A surface that mixes charged, aromatic and backbone-rich patches asks a binder to do several kinds of chemistry at once. This site, on a DUF4259 domain-containing protein from Bacteroidota, combines helices rich in aspartate and glutamate with loops bearing aromatic rings, serines and glycines. Covering it means burying nonpolar surface while compensating polar groups for the water they lose.

Target sequence, possibly one domain of the protein: MGTWGTAIKDNDTFADIYSEFFEHYDKGASPQEISKKLFEDNKELINKSDDSSNFWFAIALAQWETKSLDNKVFSIVENIILTEKDLQSWRELGADEDDIKKRKTVLEKFLAKLKTKKAKAKPRKKAKNIKPIFETGDCICFKLKNGNYGGALVLSTNLDPKFGLNLIASTTINQTTKPTINDFKNADVLICSFANWKNNPKITWYFPPLPKNNPPSFEVIGKIEIEINYESKETRSNVYKFHPSFSGGWDQIIEAVNMQIEHEKANSLPKNRLKISQVTKKRKWWNIS

Starting design, a helical minibinder of 86 residues: SMTREEKIEELEWFMKNLEIATEYLKFLSKKIKEGEKNKYNRIWHGFRKFVARYILEEITKLYRKLGMTEEAREISKYVKEEVLPL

A model of the two together, with the target as the first chain:
């Protein structure tokens, strides 16, 4: 059990549940909806763990702070405190009498707090989001070292809005003319066999901002519809047979193409293939059999 | 709400993300030690925040939802002591 003090908040379980409650609260969910979801999602913690008291303490405090303390939740917490079930768990884990006395005082003050009326619900905090550099579906054009045009496709911007990430697939486009939207639709994802890539697709989550000195010269030439929702768990099961890498090096969008072209001069071509259509379009039921 | 099996699959996905992220931190640390601090230091700081606030938080949430509180504590200690300082 991750505990670092005797205060109600001084443990990992409390911190995790409390944080998850307010994550949803700040997005506009009602305390009742959040509580129901947390009960359903944490049944094993509630029913099997000697740490279940900290779950209830976190829910009760979060509900109280949002003026939504449920009578059933209050009764559960009151019972835990009055029967000393939490203190018994501390003793079984080897806490000394000094810590037990401190914890008892903490729990008594906590119960007294829950009996008081909260004047105003804790306000919902606005997310501190970072705007992604590119938009989902953007077709990005750039110059390769050999003087030809290359391209990359933005697959998603929605992994976590706090970080402003772009999921970008580098393509095998390598042509003397500026690529068209159809060139992107018909392209393959770049498969990298240099260094430690081991024939994996160059699909990477990129962190903003672009470098201040010598930023890569990108041009958005159009947009393709991305039917796949990369935030979806179902998509992870069906499309994420590869794991996207992470990078703050935006030049790698271009440099991976340059390096793979050079690598292929002296080495076998990758045998695997991944079409852009396979990372943009949903599978149709008539194509699954 | 996710089934137990779905939680395990999600946990494995984030654990793989942690592995990949650790390799990138090693790369950044190497570049900084090689004298490219001006180029990589800001990226290194930002990426450490991503590992801590996204990858680790999702892993610990999933472990707790599975009733695996000791594993959540152990992975948190590992990341904070062995990964983030890289």

All structures and binding outcomes described here were computed, and none was measured.

## Variant 1: Glu10

Changing the binder's glutamate 10 to glutamine greatly reduced predicted binding. In the starting design, this helix 1 residue formed a salt bridge with the target's Arg236. Glutamine has a similar size but no charge, so it may have given up that attraction without offering anything in exchange. The variant could not be placed reliably on the target, and the starting design remained the current lead.

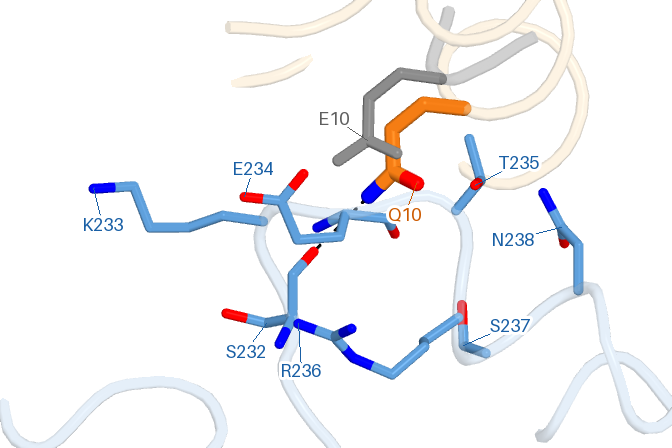
Glutamate 10 to glutamine near the target's Lys233 and Arg236, with the old side chain gray, the new one orange and target residues blue. The close-ups each come from a single predicted structure, whose polar contacts are dashed; the discussion ignores those that don't recur across predictions.

## Variant 2: Arg64

The substitution of arginine 64 to aspartate, in binder helix 2, ranked worse. The arginine had lain against the target's Asp12, Thr13 and Asp16, with a salt bridge to Asp12 and a hydrogen bond to Thr13. A carboxylate would probably be repelled there, although the variant's pose was too uncertain to show it.

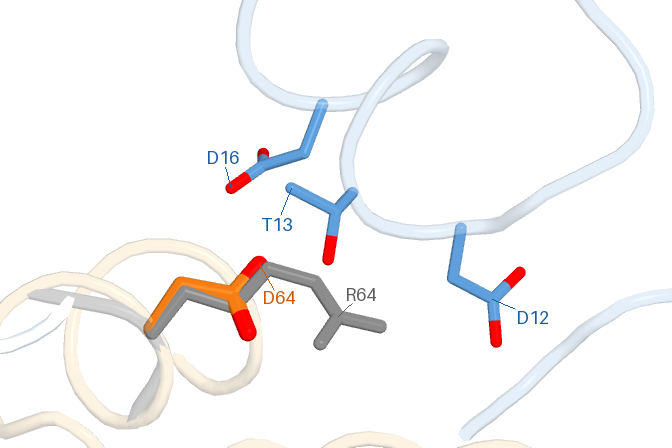
Arginine 64 to aspartate, laid onto the earlier design's pose beside the target's Asp12, Thr13 and Asp16.

## Variant 3: Glu58

With glutamate 58 to lysine, also in helix 2, predicted binding improved greatly. The glutamate had no lasting partner, whereas the lysine formed a salt bridge with the target's Asp160, plausibly turning repulsion into attraction.

The binder also shifted on the target. The backbone of its Met2 gained a hydrogen bond to target Asp41, while its Arg4 went from a salt bridge with target Glu44 to simple packing. The gain may therefore extend beyond the new ion pair. This variant became the current lead.

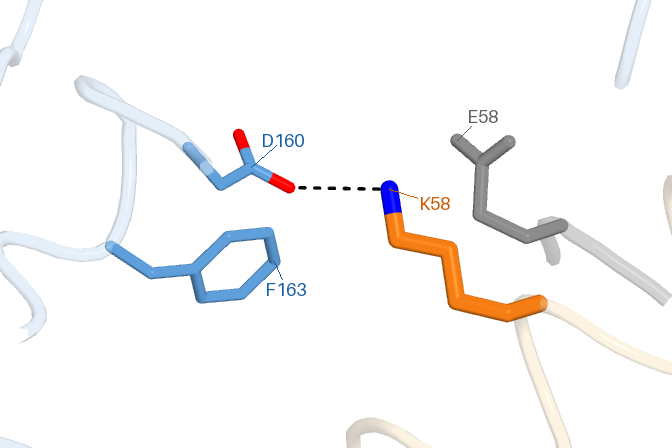
Glutamate 58 to lysine, with the target's Asp160 and Phe163.

## Variant 4: Lys7 and Arg64

Combining lysine 7 to glutamate with arginine 64 to methionine ranked far worse. In the current lead, Lys7 on helix 1 hydrogen-bonded to the backbone of target Asp41 and paired with target Glu44, while Arg64 formed salt bridges with the target's Asp12 and Asp16. Both substitutions removed positive charge facing acidic residues, a likely cost, but no dependable pose emerged and their effects could not be separated.

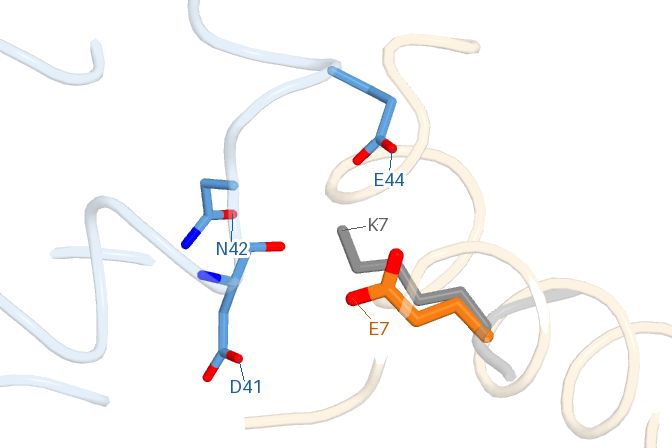
Lysine 7 to glutamate, laid onto the earlier design's pose beside the target's Asp41, Asn42 and Glu44.

## Variant 5: Arg4 and Ile20

A variant carrying arginine 4 to glycine and isoleucine 20 to valine, both in helix 1, was expected to be a much weaker binder. Arg4 had packed against target Glu44, which glycine hardly reached. Position 20 stayed marginal, grazing target His243 before and Pro244 after. Elsewhere, the binder's Phe14 and Tyr24 lost contact with the target's Phe246 and Trp197, respectively. Glycine may have loosened the helix, though valine is also a poor helix former.

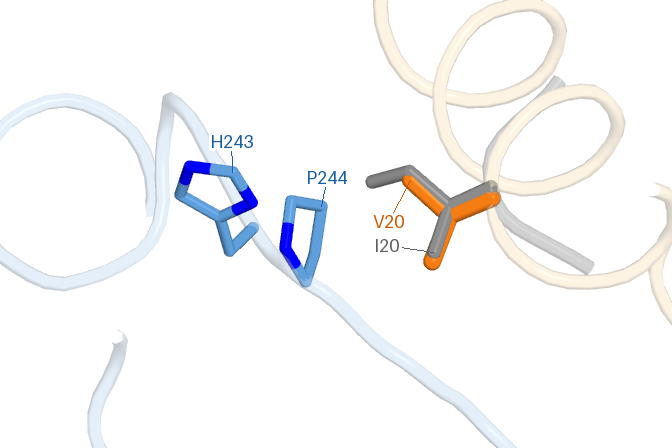
Isoleucine 20 to valine, with the target's His243 and Pro244.

## Variant 6: Tyr24 and Phe47

Together, tyrosine 24 to histidine and phenylalanine 47 to aspartate improved predicted binding. On helix 1, His24 kept the tyrosine's contact with target Trp197 but not with Ala195. On helix 2, Phe47 had rested on the target's Ser247, Gly248 and Gln252; aspartate hydrogen-bonded to Ser247 and the backbone of Gly248 and Gly249.

Glycine-rich loops often expose amide groups that suit a carboxylate, which may explain the gain, although neither substitution was tested alone. The binder's Glu23 also gained a salt bridge with target Lys198. Both substitutions entered the current lead.

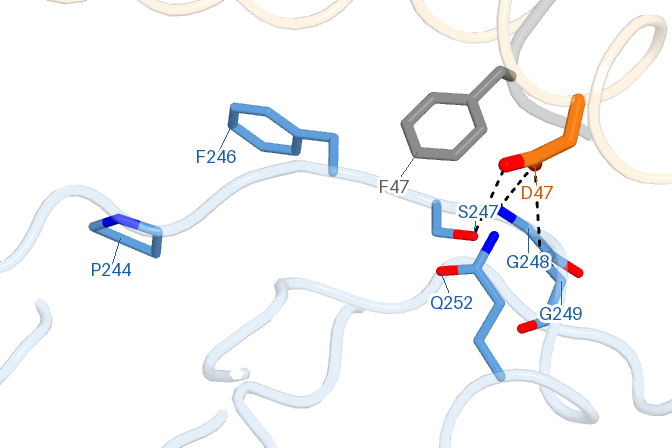
Phenylalanine 47 to aspartate, with the target's Ser247, Gly248, Gly249 and Gln252.

## Variant 7: Phe27

Changing phenylalanine 27 to tyrosine left predicted binding essentially unchanged. This helix 1 ring had touched the target's Ala195 and Asn196, and tyrosine retained only Ala195. The added hydroxyl apparently found no useful partner, and phenylalanine was kept.

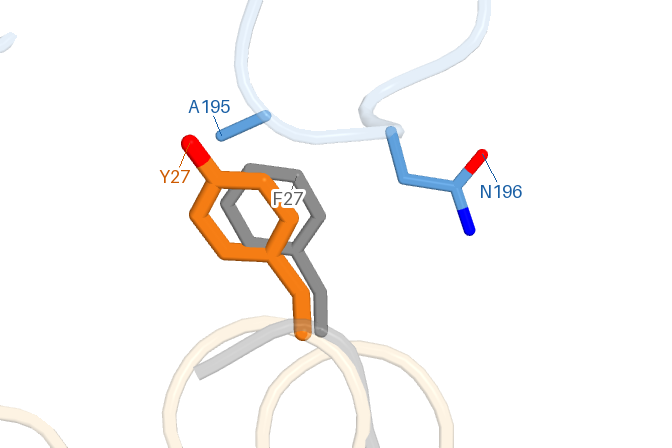
Phenylalanine 27 to tyrosine, with the target's Ala195 and Asn196.

## Variant 8: Lys16 and Lys61

The double charge reversal of lysine 16 to glutamate and lysine 61 to glutamate sharply reduced predicted binding. On helix 1, Glu16 still lay against target His243 and added a hydrogen bond to it. On helix 2, Glu61 lost the lysine's contact with target Asp16. The salt bridge from binder Lys7 to target Glu44 also disappeared. Extra negative charge probably suited this acidic surface poorly, whichever position mattered more.

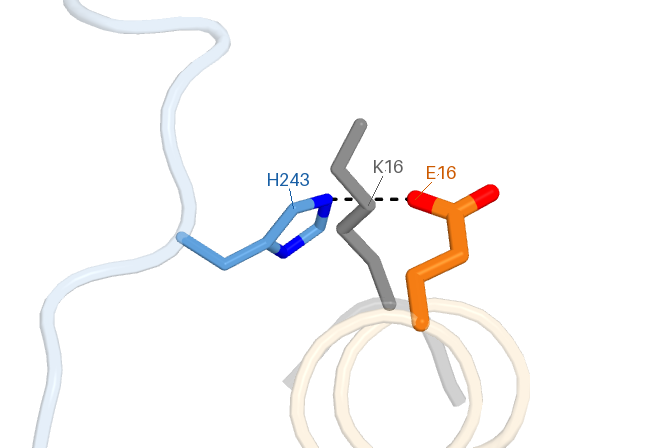
Lysine 16 to glutamate, with the target's His243.

## Variant 9: Glu10

Shortening glutamate 10 to aspartate gave about the same ranking as the current lead. The salt bridge with target Arg236 survived, suggesting that this pairing tolerated a shorter reach. Some contacts elsewhere rearranged, and the substitution was not carried forward.

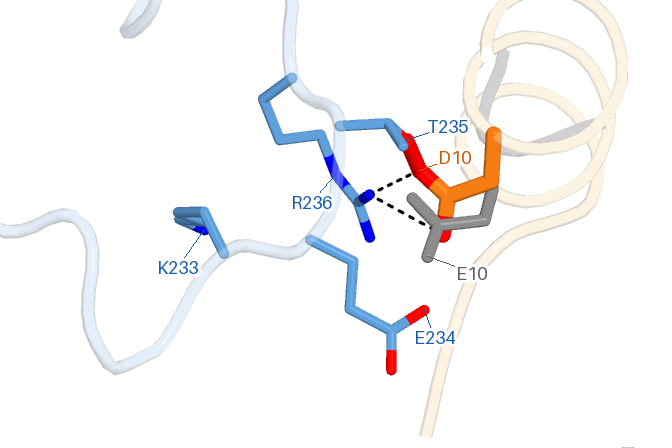
Glutamate 10 to aspartate, with the target's Lys233 through Arg236.

## Variant 10: Trp13 and Lys16

Tryptophan 13 to tyrosine, paired with lysine 16 to asparagine in helix 1, ranked worse. Trp13 had packed against the target's Arg236, His243, Pro244 and Phe246. Tyrosine exchanged Arg236 for target Tyr240 and hydrogen-bonded to the Pro244 backbone, while Asn16 lost the contact with target His243. Binder Glu23 also lost its salt bridge. New hydrogen bonds seemingly did not repay these losses, though neither substitution could be singled out.

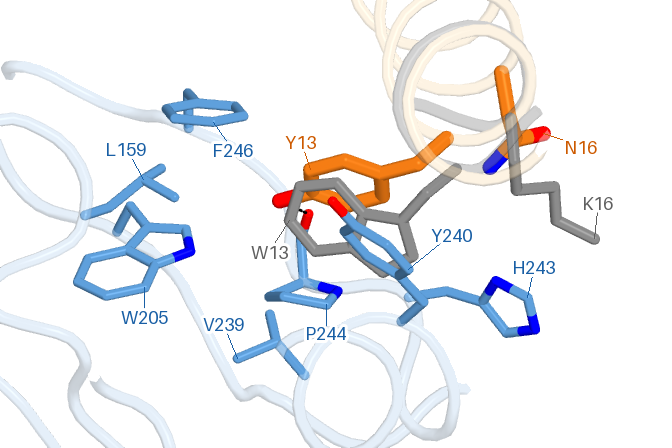
Tryptophan 13 to tyrosine and lysine 16 to asparagine, with the target's Tyr240, His243, Pro244 and Phe246.

## Variant 11: Glu23

After the substitution of glutamate 23 to lysine in helix 1, the design was expected to bind more weakly. A salt bridge with target Lys198 gave way to like charges close together, making repulsion a likely cause. The binder's Trp13 and Lys16 also came away from target His243. Even on a largely acidic site, the preferred charge appeared to depend on the nearest partner.

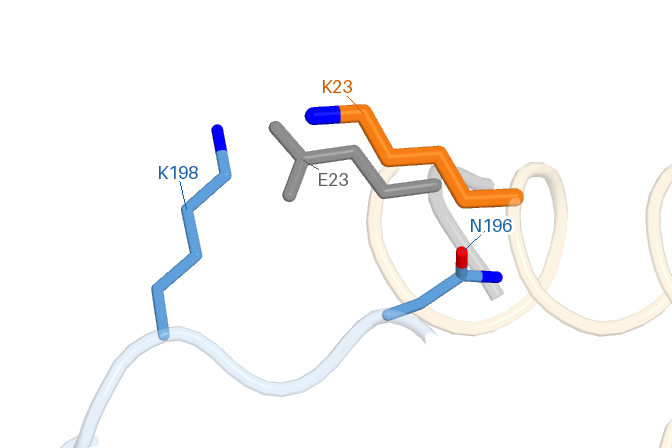
Glutamate 23 to lysine, with the target's Asn196 and Lys198.

## Variant 12: Tyr54

Changing tyrosine 54 to asparagine in helix 2 caused a large drop in predicted binding. The tyrosine had hydrogen-bonded to target Asp160 while nestling among the target's Phe163, Phe207 and Phe246. Asparagine reached only Phe207. A small amide presumably could neither cover this aromatic cluster nor stand in for the distant hydroxyl.

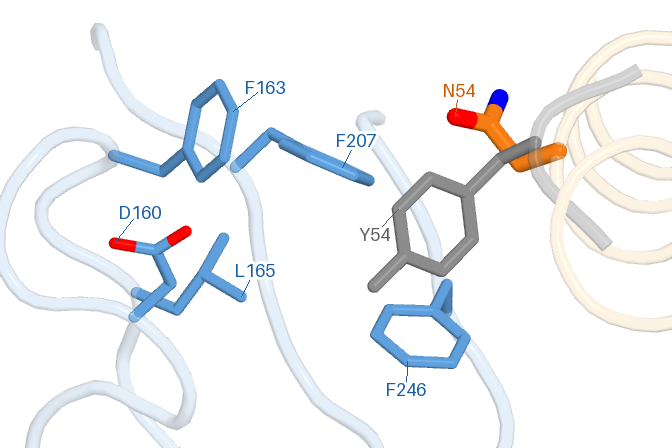
Tyrosine 54 to asparagine, with the target's Asp160, Phe163, Phe207 and Phe246.

## Variant 13: Leu66

Leucine 66 to histidine, at the end of helix 2, ranked far worse. The leucine had only brushed the target's Glu44 and Leu45, and the variant had no trustworthy pose, so the contacts did not explain the size of the loss.

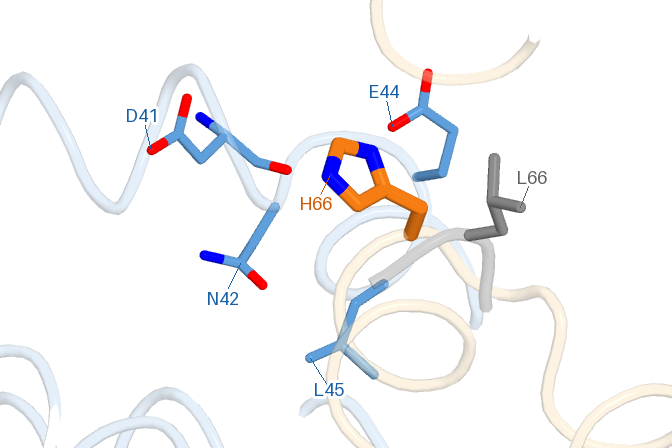
Leucine 66 to histidine, laid onto the earlier design's pose beside the target's Glu44 and Leu45.

## Variant 14: Lys16 and Asn17

With lysine 16 to asparagine and asparagine 17 to glutamate, predicted binding was reduced. Asn16 scarcely reached target His243, on which the lysine had rested, and position 17 moved from target Phe246 to Ser245. Poorer packing of helix 1 against these rings may have outweighed contacts gained elsewhere, but each substitution's share was unresolved.

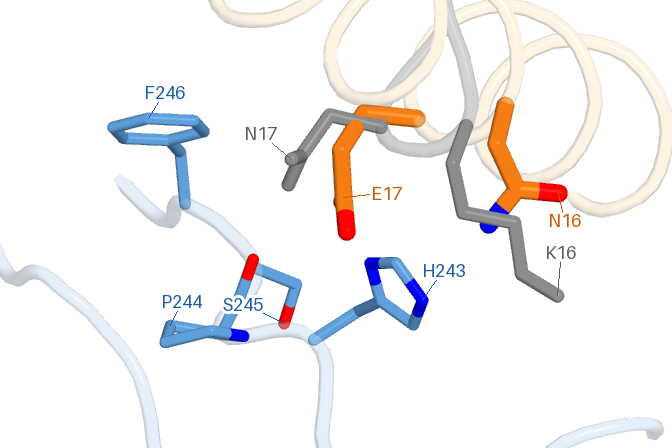
Asparagine 17 to glutamate and lysine 16 to asparagine, with the target's His243 through Phe246.

## Variant 15: Trp44

The substitution of tryptophan 44 to tyrosine in helix 2 was expected to give a weaker binder. The indole had hydrogen-bonded to target Asp251 and spread across the target's Gln252, Glu255 and Met259. Tyrosine touched only Gln252, so the breadth and geometry of the ring seemed to matter.

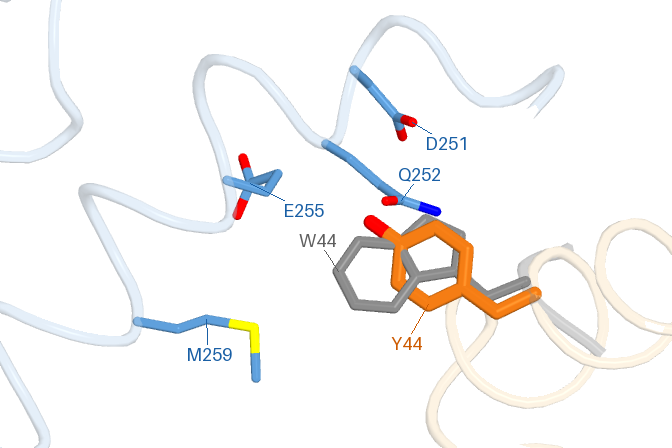
Tryptophan 44 to tyrosine, with the target's Asp251, Gln252, Glu255 and Met259.

## Variant 16: Lys16 and Gly67

Lysine 16 to leucine, together with glycine 67 to serine, ranked far below the current lead. Leucine still packed against target His243. In the loop after helix 2, Gly67 had barely met the target, whereas serine hydrogen-bonded to the backbone of target Glu44 and Leu45.

These local contacts did not explain the outcome. Farther away, binder Lys7 lost its salt bridge to target Glu44, and binder Trp44 its hydrogen bond to target Asp251. One possibility is that the loop needed a backbone shape that glycine adopts more easily, though a cost from Leu16 could not be excluded.

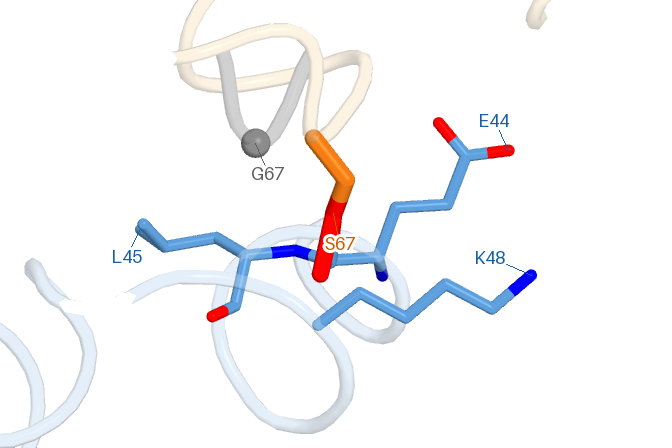
Glycine 67 to serine, with the target's Glu44, Leu45 and Lys48.

## Variant 17: Glu10 and Arg48

Pairing glutamate 10 to tryptophan with arginine 48 to tyrosine improved predicted binding. Trp10 replaced the salt bridge to target Arg236 with packing against that residue and target Leu159. On helix 2, Arg48 had hydrogen-bonded to the backbone of target Phe246; tyrosine instead lay along the target's Ser247 and Gly248, hydrogen-bonding to the Gly248 backbone and to Gln252.

The gain came although binder Glu23 lost its salt bridge and binder Asp47 its contacts with target Ser247. A broad indole may compensate for lost charge in a way glutamine could not, but Tyr48 could equally have carried the improvement. Both were kept.

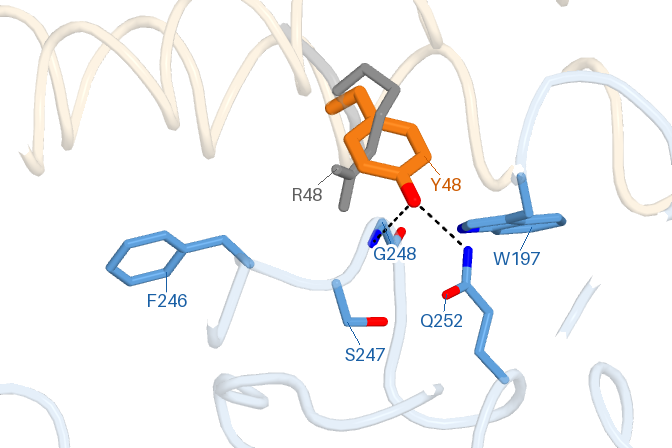
Arginine 48 to tyrosine, with the target's Phe246, Ser247, Gly248 and Gln252.

## The resulting design

Variant 17 was the best overall, ranking far better than the start, with a confidently predicted interface. It differed from the start at Trp10, His24, Asp47, Tyr48 and Lys58.

Final sequence: SMTREEKIEWLEWFMKNLEIATEHLKFLSKKIKEGEKNKYNRIWHGDYKFVARYILEKITKLYRKLGMTEEAREISKYVKEEVLPL

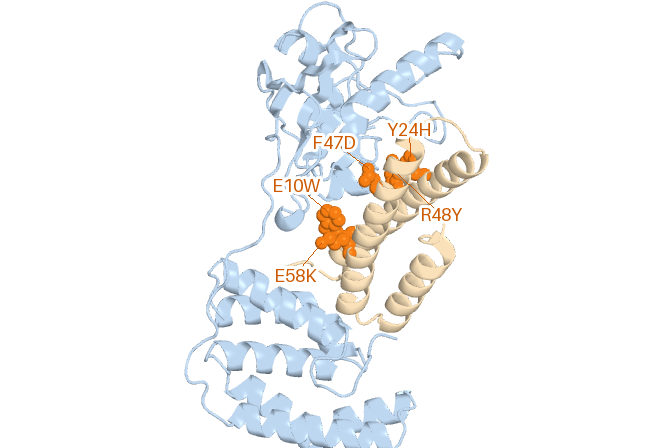
The whole final complex, with the target pale blue, the binder pale orange and side chains that differ from the start as orange spheres.

The predictions favored positive side chains opposite the target's acids. The clearest cases were binder Lys58 facing target Asp160 and binder Arg64 facing target Asp12 and Asp16. Support for the binder's Arg4, Lys7 and Lys61 came only from paired substitutions.

They also favored large aromatics: binder Tyr54 in the target's phenylalanine cluster, Trp44 across the target helix bearing Asp251 and, less certainly, Trp13 beside target His243. Binder position 10 accepted either acid or, alongside Tyr48, tryptophan. Near target Gly248, the better designs carried hydrogen-bonding side chains, Asp47 and Tyr48, each introduced with another substitution.

The predictions argued against placing like charges together at binder positions 23 and 64, shrinking the rings at 44 and 54, and using glutamine at 10. Leu66 was best left alone despite its faint contact, as perhaps was Gly67. Every variant that replaced binder Lys16 ranked lower, but each carried a second substitution, so the value of that lysine remained uncertain.